# A helical minibinder against a cyclic nucleotide-binding domain

The starting design is a 75-residue minibinder of three helices, set against a cyclic nucleotide-binding domain-containing protein from flowering plants (Mesangiospermae).

Target sequence: MDEHLLYEICDRLKQVLYTKNSFVIGEGDPVDDILFIVRGKLLTTTKADLSDFMNYDYLKAGDFCGQELLTWALVPHSSSNRPISTRTVQALSEVVAFALTADDLKSIASNSQFRMNLISFAEDR

Starting binder sequence: MRERRPLLKRLLKVVDEAVKNDDESSIDAIYEGLSALFDALGYRLDPALTYSLAKFLFYIYRDRRRRRRRRRRSR

Predicted starting complex, target first:
């Protein structure tokens, strides 16, 4: 991991706010951001693939979501649509988070060290 | 300048060990390493944000390790 990578992540994070009961993303929606949760609580409902059971989980301060963008950023499809979420995320309280957009992630992924980490992640699928 | 590189190498070692042990308590150690690196870079981030990034690093590398273990069992 290169220190320039950490600079780029930190410089591109944008604070976002969600009101109680609002939806961050719904199943079937395009994933536009990785969200790093700073405050609040969210409910994640996964209508898992055919091999898994339905799962419910909570996100809280210190958690993140939107990891589908990691594999998307590695595929050469700059003109392709965003990945589609297989989960619904709903704020259960006011939520403070920081967003890293898909466009920013793709820009950051041009860094060779970060790209190698993402490639390793994708190859292990 | 060079003070940052030793911190980065230490952070990467901590992540690798945490993942090898599959030990969620090691996220705290990743957090401490990441926090020290951010301090050296001049960032003043909310501790919860730094922890979220530490957890992000842990799960990416853990998921990679779990997928490799599945591939070894599946022939």
């Amino acid at each position: 991991m290169d220190e320039h990578l950490l600079y780029e992540i930190c410089d591109r994070l944008k604070q976002v706010l969600y009101t109680k009961n609002s939806f961050v993303i719904g199943e079937g929606d395009p994933v536009d951001d990785i969200l790093f949760i700073v405050r609040g609580k969210l409910l994640t409902t996964t209508k898992a693939d055919l091999s898994d059971f339905m799962n419910y989980d909570y996100l809280k301060a210190g958690d993140f979501c939107g990891q589908e963008l990691l594999t998307w950023a590695l595929v050469p499809h700059s003109s392709s649509n965003r990945p589609i979420s297989t989960r619904t995320v709903q704020a259960l309280s006011e939520v403070v988070a920081f967003a890293l957009t898909a466009d920013d992630l793709k820009s950051i992924a041009s860094n060779s060290q970060f790209r190698m980490n993402l490639i390793s992640f994708a190859e292990d699928r | 300048m060079r003070e940052r590189r030793p911190l980065l190498k230490r952070l990467l070692k901590v992540v690798d060990e945490a993942v090898k042990n599959d030990d969620e308590s090691s996220i705290d150690a990743i957090y401490e390493g990441l926090s020290a690196l951010f301090d050296a870079l001049g960032y003043r981030l909310d501790p919860a944000l730094t922890y979220s990034l530490a957890k992000f690093l842990f799960y990416i590398y853990r998921d990679r390790r779990r997928r490799r273990r599945r591939r070894r069992r599946s022939r």

All structures here are computed, and so is every verdict on whether binding rises, falls or holds; nothing is measured.

Binder helices 1 and 2 and the following loop lie against the target's N-terminal end, from M1 to D11. Helix 3 crosses the target's strands, placing binder L49, S52, L53 and F56 around target F36, while binder K55 forms a salt bridge with target D63. Each variant is compared with the incumbent, the best design so far.

## Helix 3 and the surrounding helices

The first variant, L41Y/L53K/F56I/R71W, is predicted to impair binding severely. In the incumbent, binder L53 rests on target F36, F56 covers target I34, F36, F64 and L70, and L41 meets target Y7; R71 only grazes the target. The variant cannot be placed reliably, so its contacts are unknown. A charge and a smaller side chain on this greasy surface are plausible costs, though neither is tested alone.

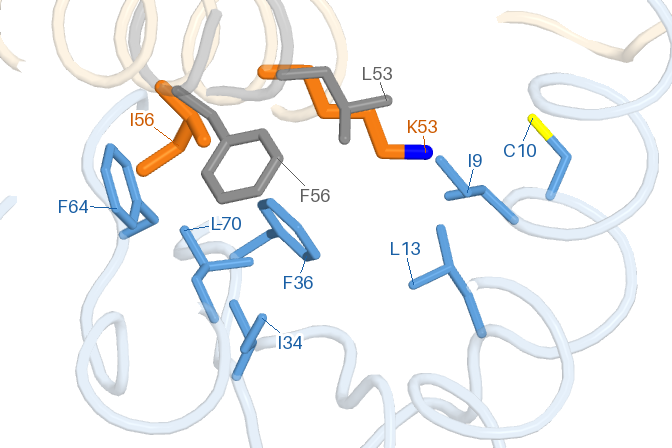
Binder F56I and L53K, overlaid on the earlier pose near target I34, F36, F64 and L70, with old side chains gray, new ones orange and target residues blue. The close-ups each come from a single predicted structure, whose polar contacts are dashed; the text counts only contacts that most of the models share.

With L8I/F38M/F56Q/R71E, the complex is predicted to be strongly destabilized. Binder L8 originally touches target M1 and D2, and F38 lies on target C10. Again no dependable pose emerges. Swapping the ring of binder F56 for a polar amide may leave the target's hydrophobic patch poorly covered, but the other replacements could contribute.

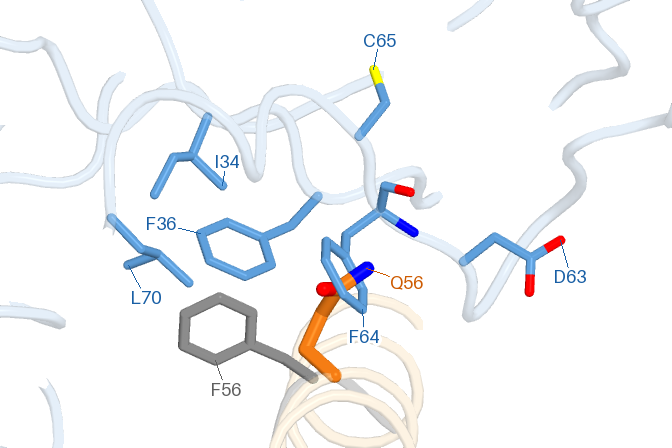
Binder F56Q, overlaid on the earlier pose beside target I34, F36, F64 and L70.

L11F leaves predicted binding essentially unchanged. Neither side chain at binder position 11 holds a steady target contact, which probably explains the tolerance. Binder L37 loses its contact with target L6 at no evident cost, and the incumbent stays.

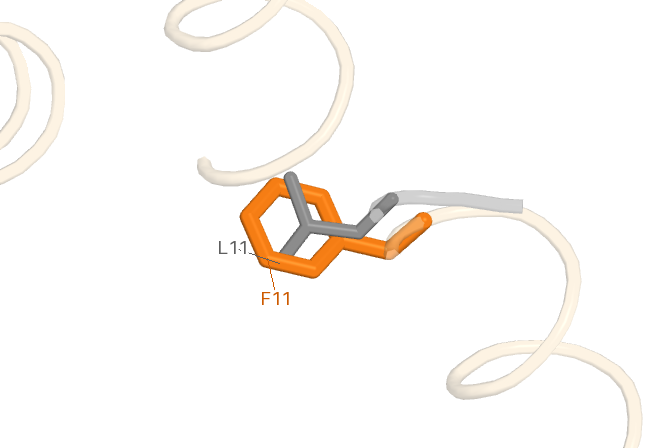
Binder L11F, with no target residue near enough to draw.

## The face over target F36 and V38

The variant L34Y/A48E/L53V/Y59W is less likely to bind, by the model. Before the change, binder L34 meets target L6, A48 sits on V38, L53 on F36 and Y59 on F64. The new arrangement is uncertain. Glutamate brings bulk and charge where alanine fits against a valine, and valine suits helices less well than leucine; either could matter.

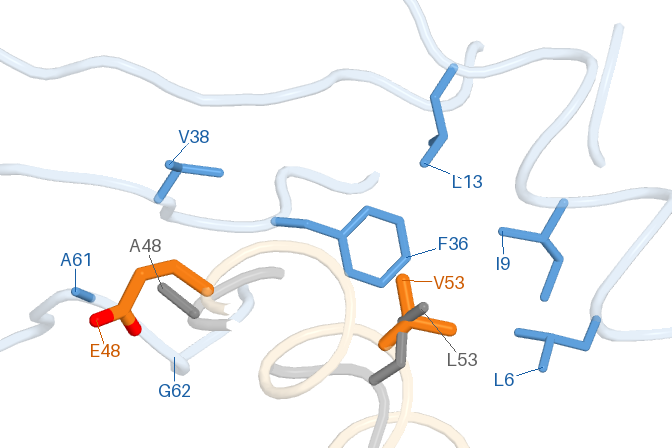
Binder A48E and L53V near target F36, V38, A61 and G62.

R4Q/L37Q/D46N/L53G is predicted to destabilize the complex. It replaces the binder residues that hydrogen-bond to target Y7 (R4) and lie against target L6 (L37), V38 (D46) and F36 (L53), and it yields no trustworthy pose. Glycine offers the target's ring no side chain and tends to loosen a helix, making it one reasonable suspect.

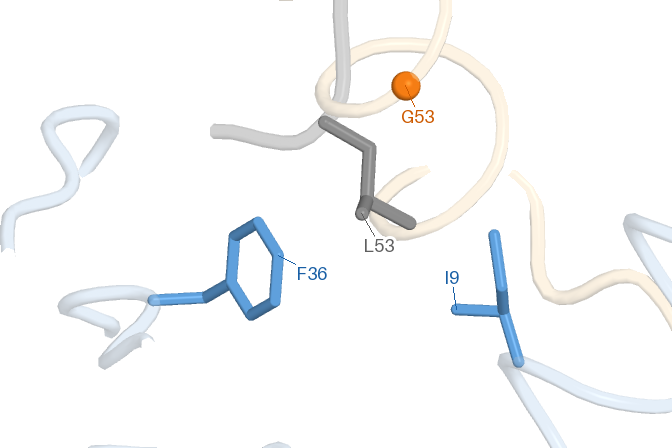
Binder L53G, overlaid on the earlier pose near target I9 and F36.

Y61H is predicted to preserve binding at about the same level. Binder position 61 lies on helix 3, but neither tyrosine nor histidine engages the target steadily here, so the exchange seems to offer little. It is not carried forward.

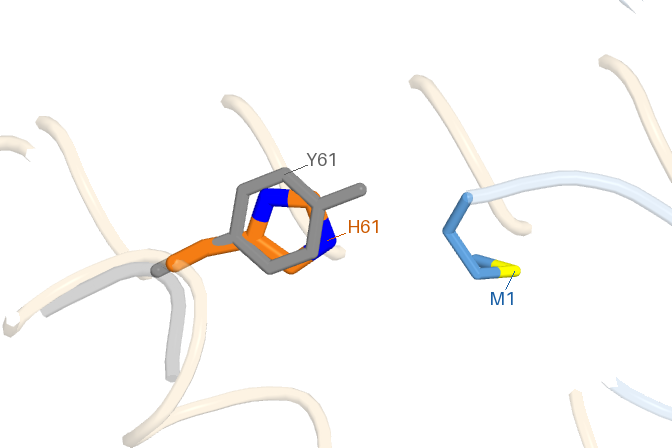
Binder Y61H near target M1, with the old binder overlaid on the new pose.

By the model, F38D/S52M/R67K/R68V is far less likely to bind. The incumbent's S52 nestles against target F36 and G62 and hydrogen-bonds to the backbone of target D63, whereas binder R67 and R68 have no steady partners. The variant's position is unresolved. Methionine may be too large for so close an approach, and aspartate is a poor substitute for the binder F38 ring on target C10.

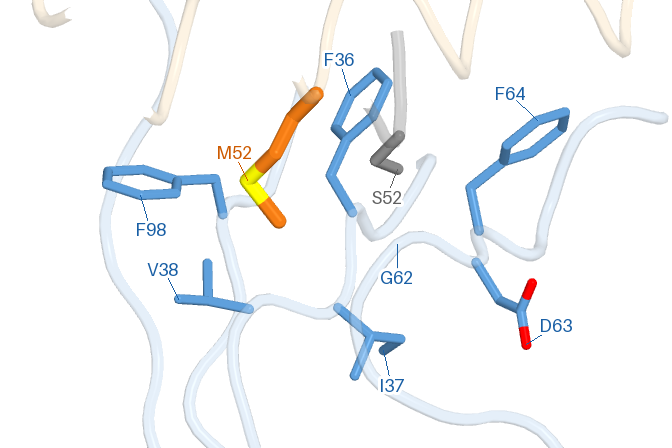
Binder S52M among target F36, G62, D63 and F64.

L41M/A48E/L53Y/R67Q is predicted to impair binding heavily. The model finds no convincing placement to compare with the old contacts of binder L41, A48 and L53 on target Y7, V38 and F36. Both glutamate at 48 and tyrosine at 53 enlarge the face of helix 3, so crowding is a possible explanation.

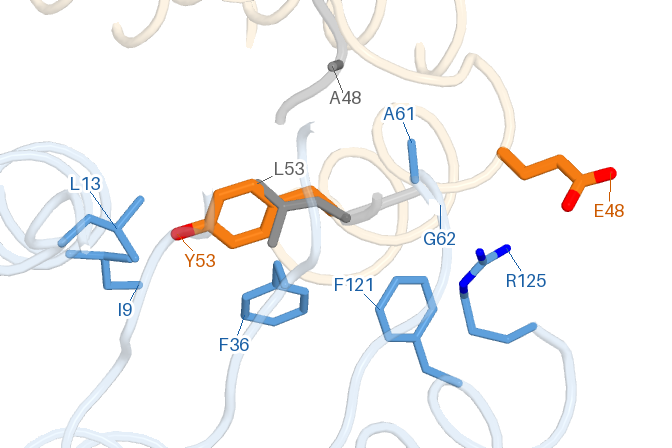
Binder L53Y and A48E near target L13, F36, A61 and G62.

For L37S/L49K/R65E/R71L, the prediction is a less stable complex. Binder L49 normally fits among target L13, F36 and F98, and L37 touches target L6, while the replaced arginines make little or no contact. With no reliable pose, we can only infer that lysine and serine are ill suited to these nonpolar surroundings.

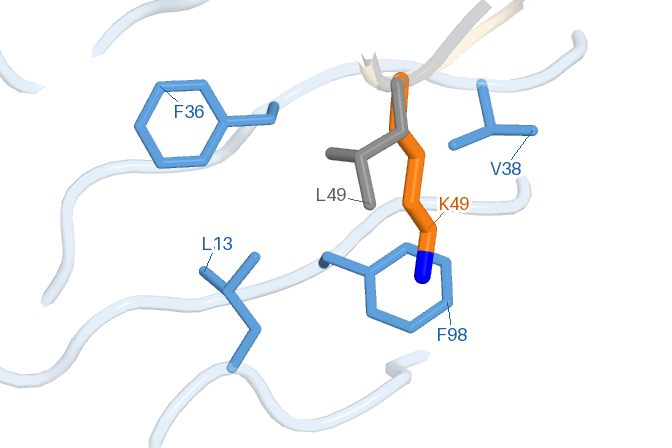
Binder L49K, overlaid on the earlier pose among target L13, F36, V38 and F98.

## Helix 3 and the target helix bearing L70

The single replacement D63E is predicted to improve binding greatly. The binder's aspartate only brushes target F121. Glutamate hydrogen-bonds to target T71 and lies against T71 and L74, and farther along the interface binder S52 gains a backbone-to-backbone hydrogen bond with target G62.

The charge is the same, so reach is the likely advantage: one more methylene lets the carboxylate meet a hydroxyl while adding nonpolar surface. Glutamate also favors helices more than aspartate does. This variant becomes the incumbent.

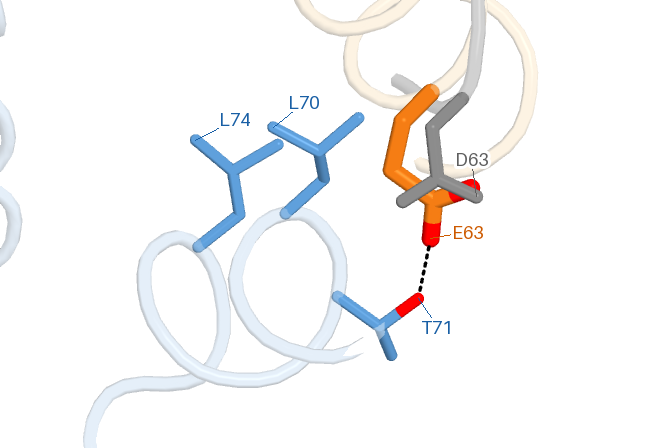
Binder D63E beside target L70, T71 and L74, with the old binder overlaid on the new pose.

L49M/K55Q/F56L/R67S is predicted to destabilize the complex sharply. In the incumbent, binder L49 and F56 cover the hydrophobic surface around target F36, K55 pairs with target D63, and R67 now lies along target L74 and V75. No clear pose survives. Although positions 49 and 56 stay nonpolar, their shapes change, and glutamine cannot form the salt bridge; these effects cannot be separated.

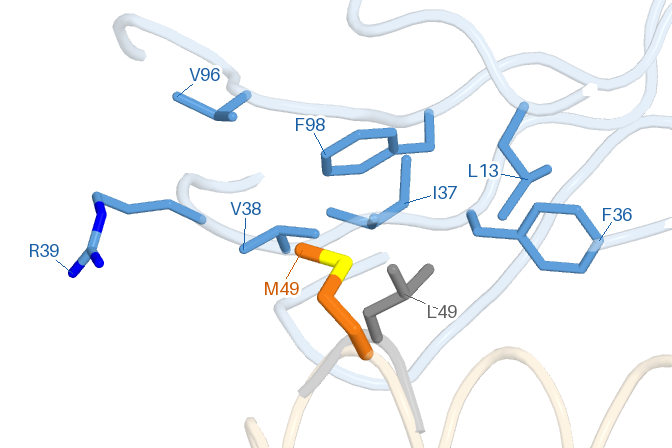
Binder L49M, overlaid on the earlier pose near target L13, F36, V38 and F98.

## The target's N-terminal end and the edges of helix 3

L8S makes the design much less likely to bind, by the model. Binder L8 leans on target D2 and E3, whereas serine keeps no steady contact. The distant hydrogen bond from binder E63 to target T71 also disappears. Because this replacement comes alone, it shows that position 8 matters, perhaps because a sizeable nonpolar side chain here steadies the whole binder on the target.

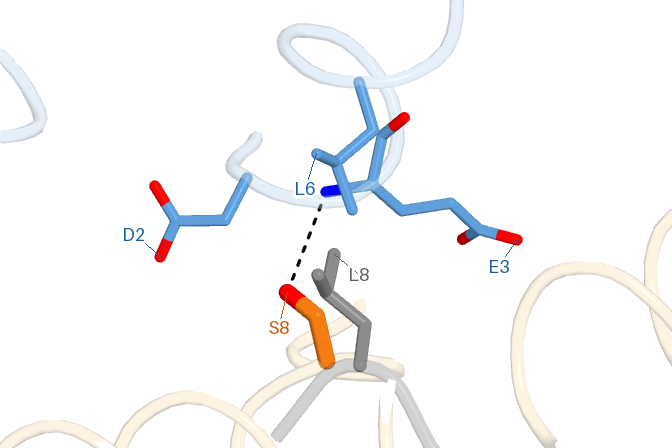
Binder L8S near target D2, E3 and L6.

L34R/L41W/Y51H/R64F is predicted to impair binding substantially. Binder position 34 leaves target L6, position 41 loses its faint touch on target E3, and H51 remains on target G62. Binder F64 picks up target L118, I119 and A122, where arginine only skimmed target L74.

The binder also shifts. Its R5 pairs with target E3 and its L8 moves onto target L6 and Y7, while binder F38 and Y43 lose their packing on target C10 and Y7. The new contacts apparently do not compensate for those given up.

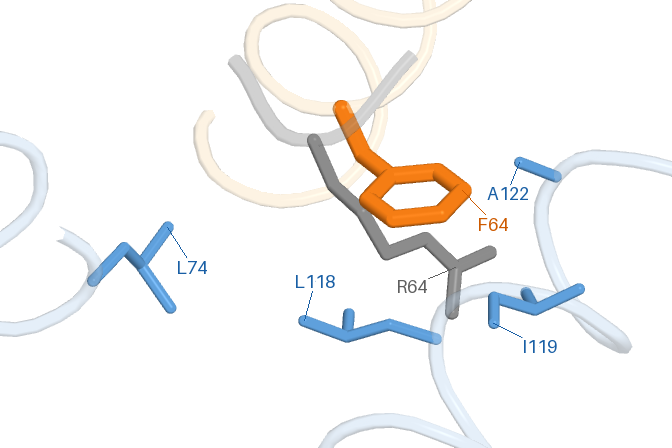
Binder R64F near target L74, L118, I119 and A122.

L41M/Y51Q/S52A/I60F is predicted to stabilize the complex. Binder M41 settles on target Y7, and F60 extends isoleucine's contact with target L70 to L74, A109 and F114. Binder Q51 stays on target G62. A52 gives up serine's hydrogen bond to the target D63 backbone but keeps its packing and its backbone bond to G62. Elsewhere, binder R4 hydrogen-bonds to target Y7 and K55 touches G62.

Broader hydrophobic coverage is a plausible reason for the gain, though no replacement can be credited individually. All four pass into the new incumbent. L41M also appeared in an unfavorable variant, a reminder that a group's outcome need not describe each member.

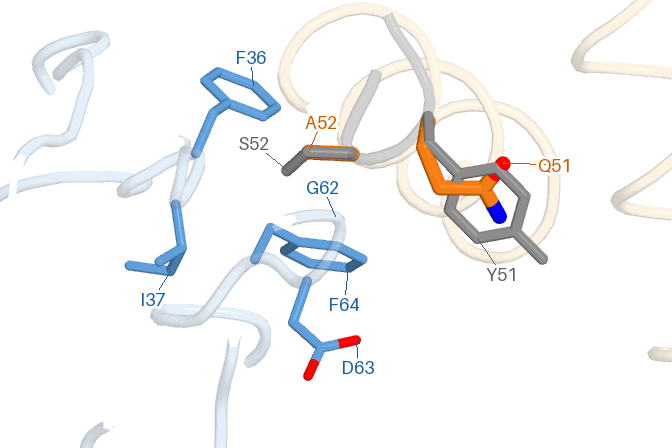
Binder S52A and Y51Q beside target F36, G62, D63 and F64.

The model rates L8F/L12E/L34Y/R71I as more likely to bind. Binder F8 adds target M1 to leucine's contacts with D2 and E3. Binder E12 also rests on M1, where leucine merely grazed D2, and Y34 spans target M1 and L6. Position 71 remains without a steady partner.

Binder L11 and M41 gain contacts with target M1 and L6, respectively, and Y43 hydrogen-bonds to target D11, while binder L37 leaves target L6 and F56 leaves L105. Enclosing the target's terminal methionine may account for the net benefit. This variant takes over as incumbent.

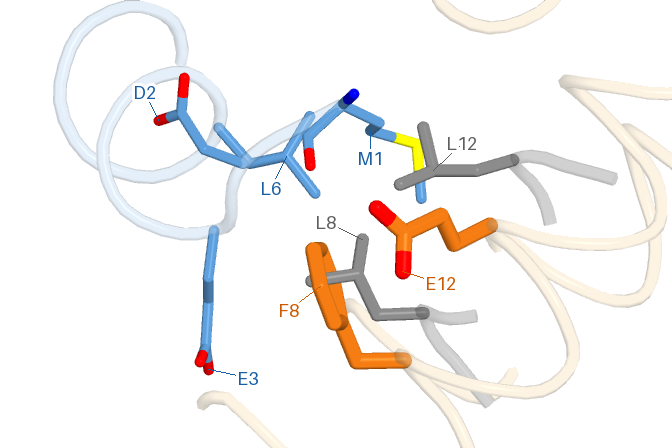
Binder L8F and L12E near target M1, D2, E3 and L6.

F8L/E12R/L53I/Y61F is predicted to leave the complex about as stable as before. Binder L8 retains only target E3, but R12 touches target M1 and hydrogen-bonds to its backbone. Binder I53 stays on target F36, and F61 adds target L5 to its contact with M1. Peripheral contacts come and go, and gains and losses appear to balance, so the incumbent is kept.

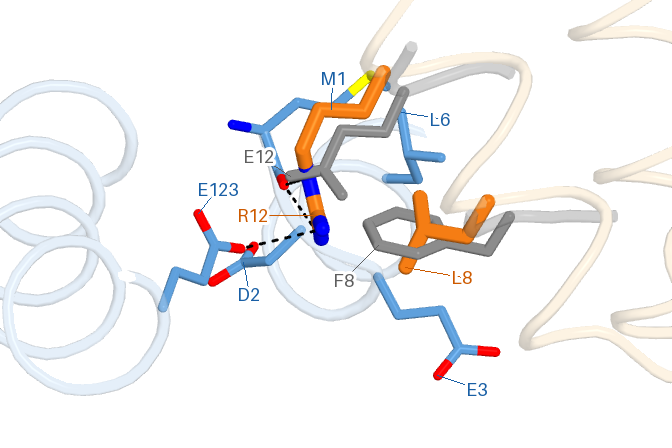
Binder F8L and E12R near target M1, D2, E3 and L6.

## The complete interface

The best design carries L8F/L12E/L34Y/L41M/Y51Q/S52A/I60F/D63E/R71I. It is predicted to bind far better than the start, with a confidently modelled interface.

Final binder sequence: MRERRPLFKRLEKVVDEAVKNDDESSIDAIYEGYSALFDAMGYRLDPALTQALAKFLFYFYRERRRRRRRIRRSR

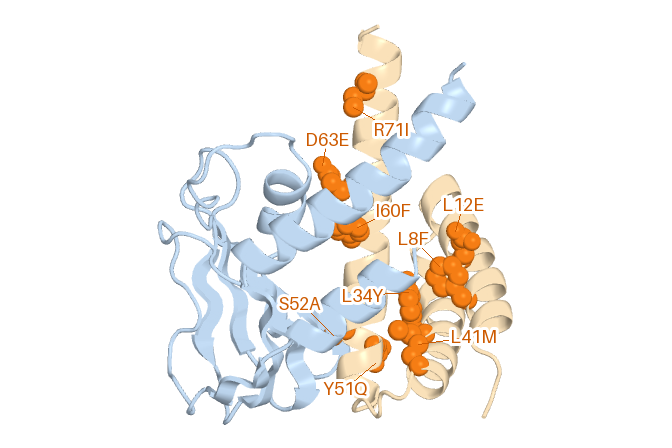
The final complex, with the target pale blue, the binder pale orange and side chains that differ from the start shown as orange spheres.

## What this target wants

The predictions favor a hydrophobic helix face over target F36: leucine at binder position 49, leucine or isoleucine at 53, and phenylalanine at 56. Small residues at 48 and 52 appear to let this helix approach closely, with K55 alongside to pair with target D63. Much of this is inferred from grouped replacements.

Farther along, they favor phenylalanine at binder position 60 and, most clearly, glutamate over aspartate at 63. The glutamate still lies against target L70, T71 and L74 in the final model, although its hydrogen bond is no longer evident.

At the target's N-terminal end, they favor leucine or phenylalanine at binder position 8, supported by Y34, F38, M41 and Y43 over target M1, L6, Y7 and C10. Position 12 accommodates either charge, and the binder's tail around position 71 contributes little direct contact.

The predictions argue against serine at binder position 8 and, less directly, against polar or charged residues on the hydrophobic face, extra bulk at 48 or 52, and new contacts that come at the price of displacing the binder from target Y7 and C10.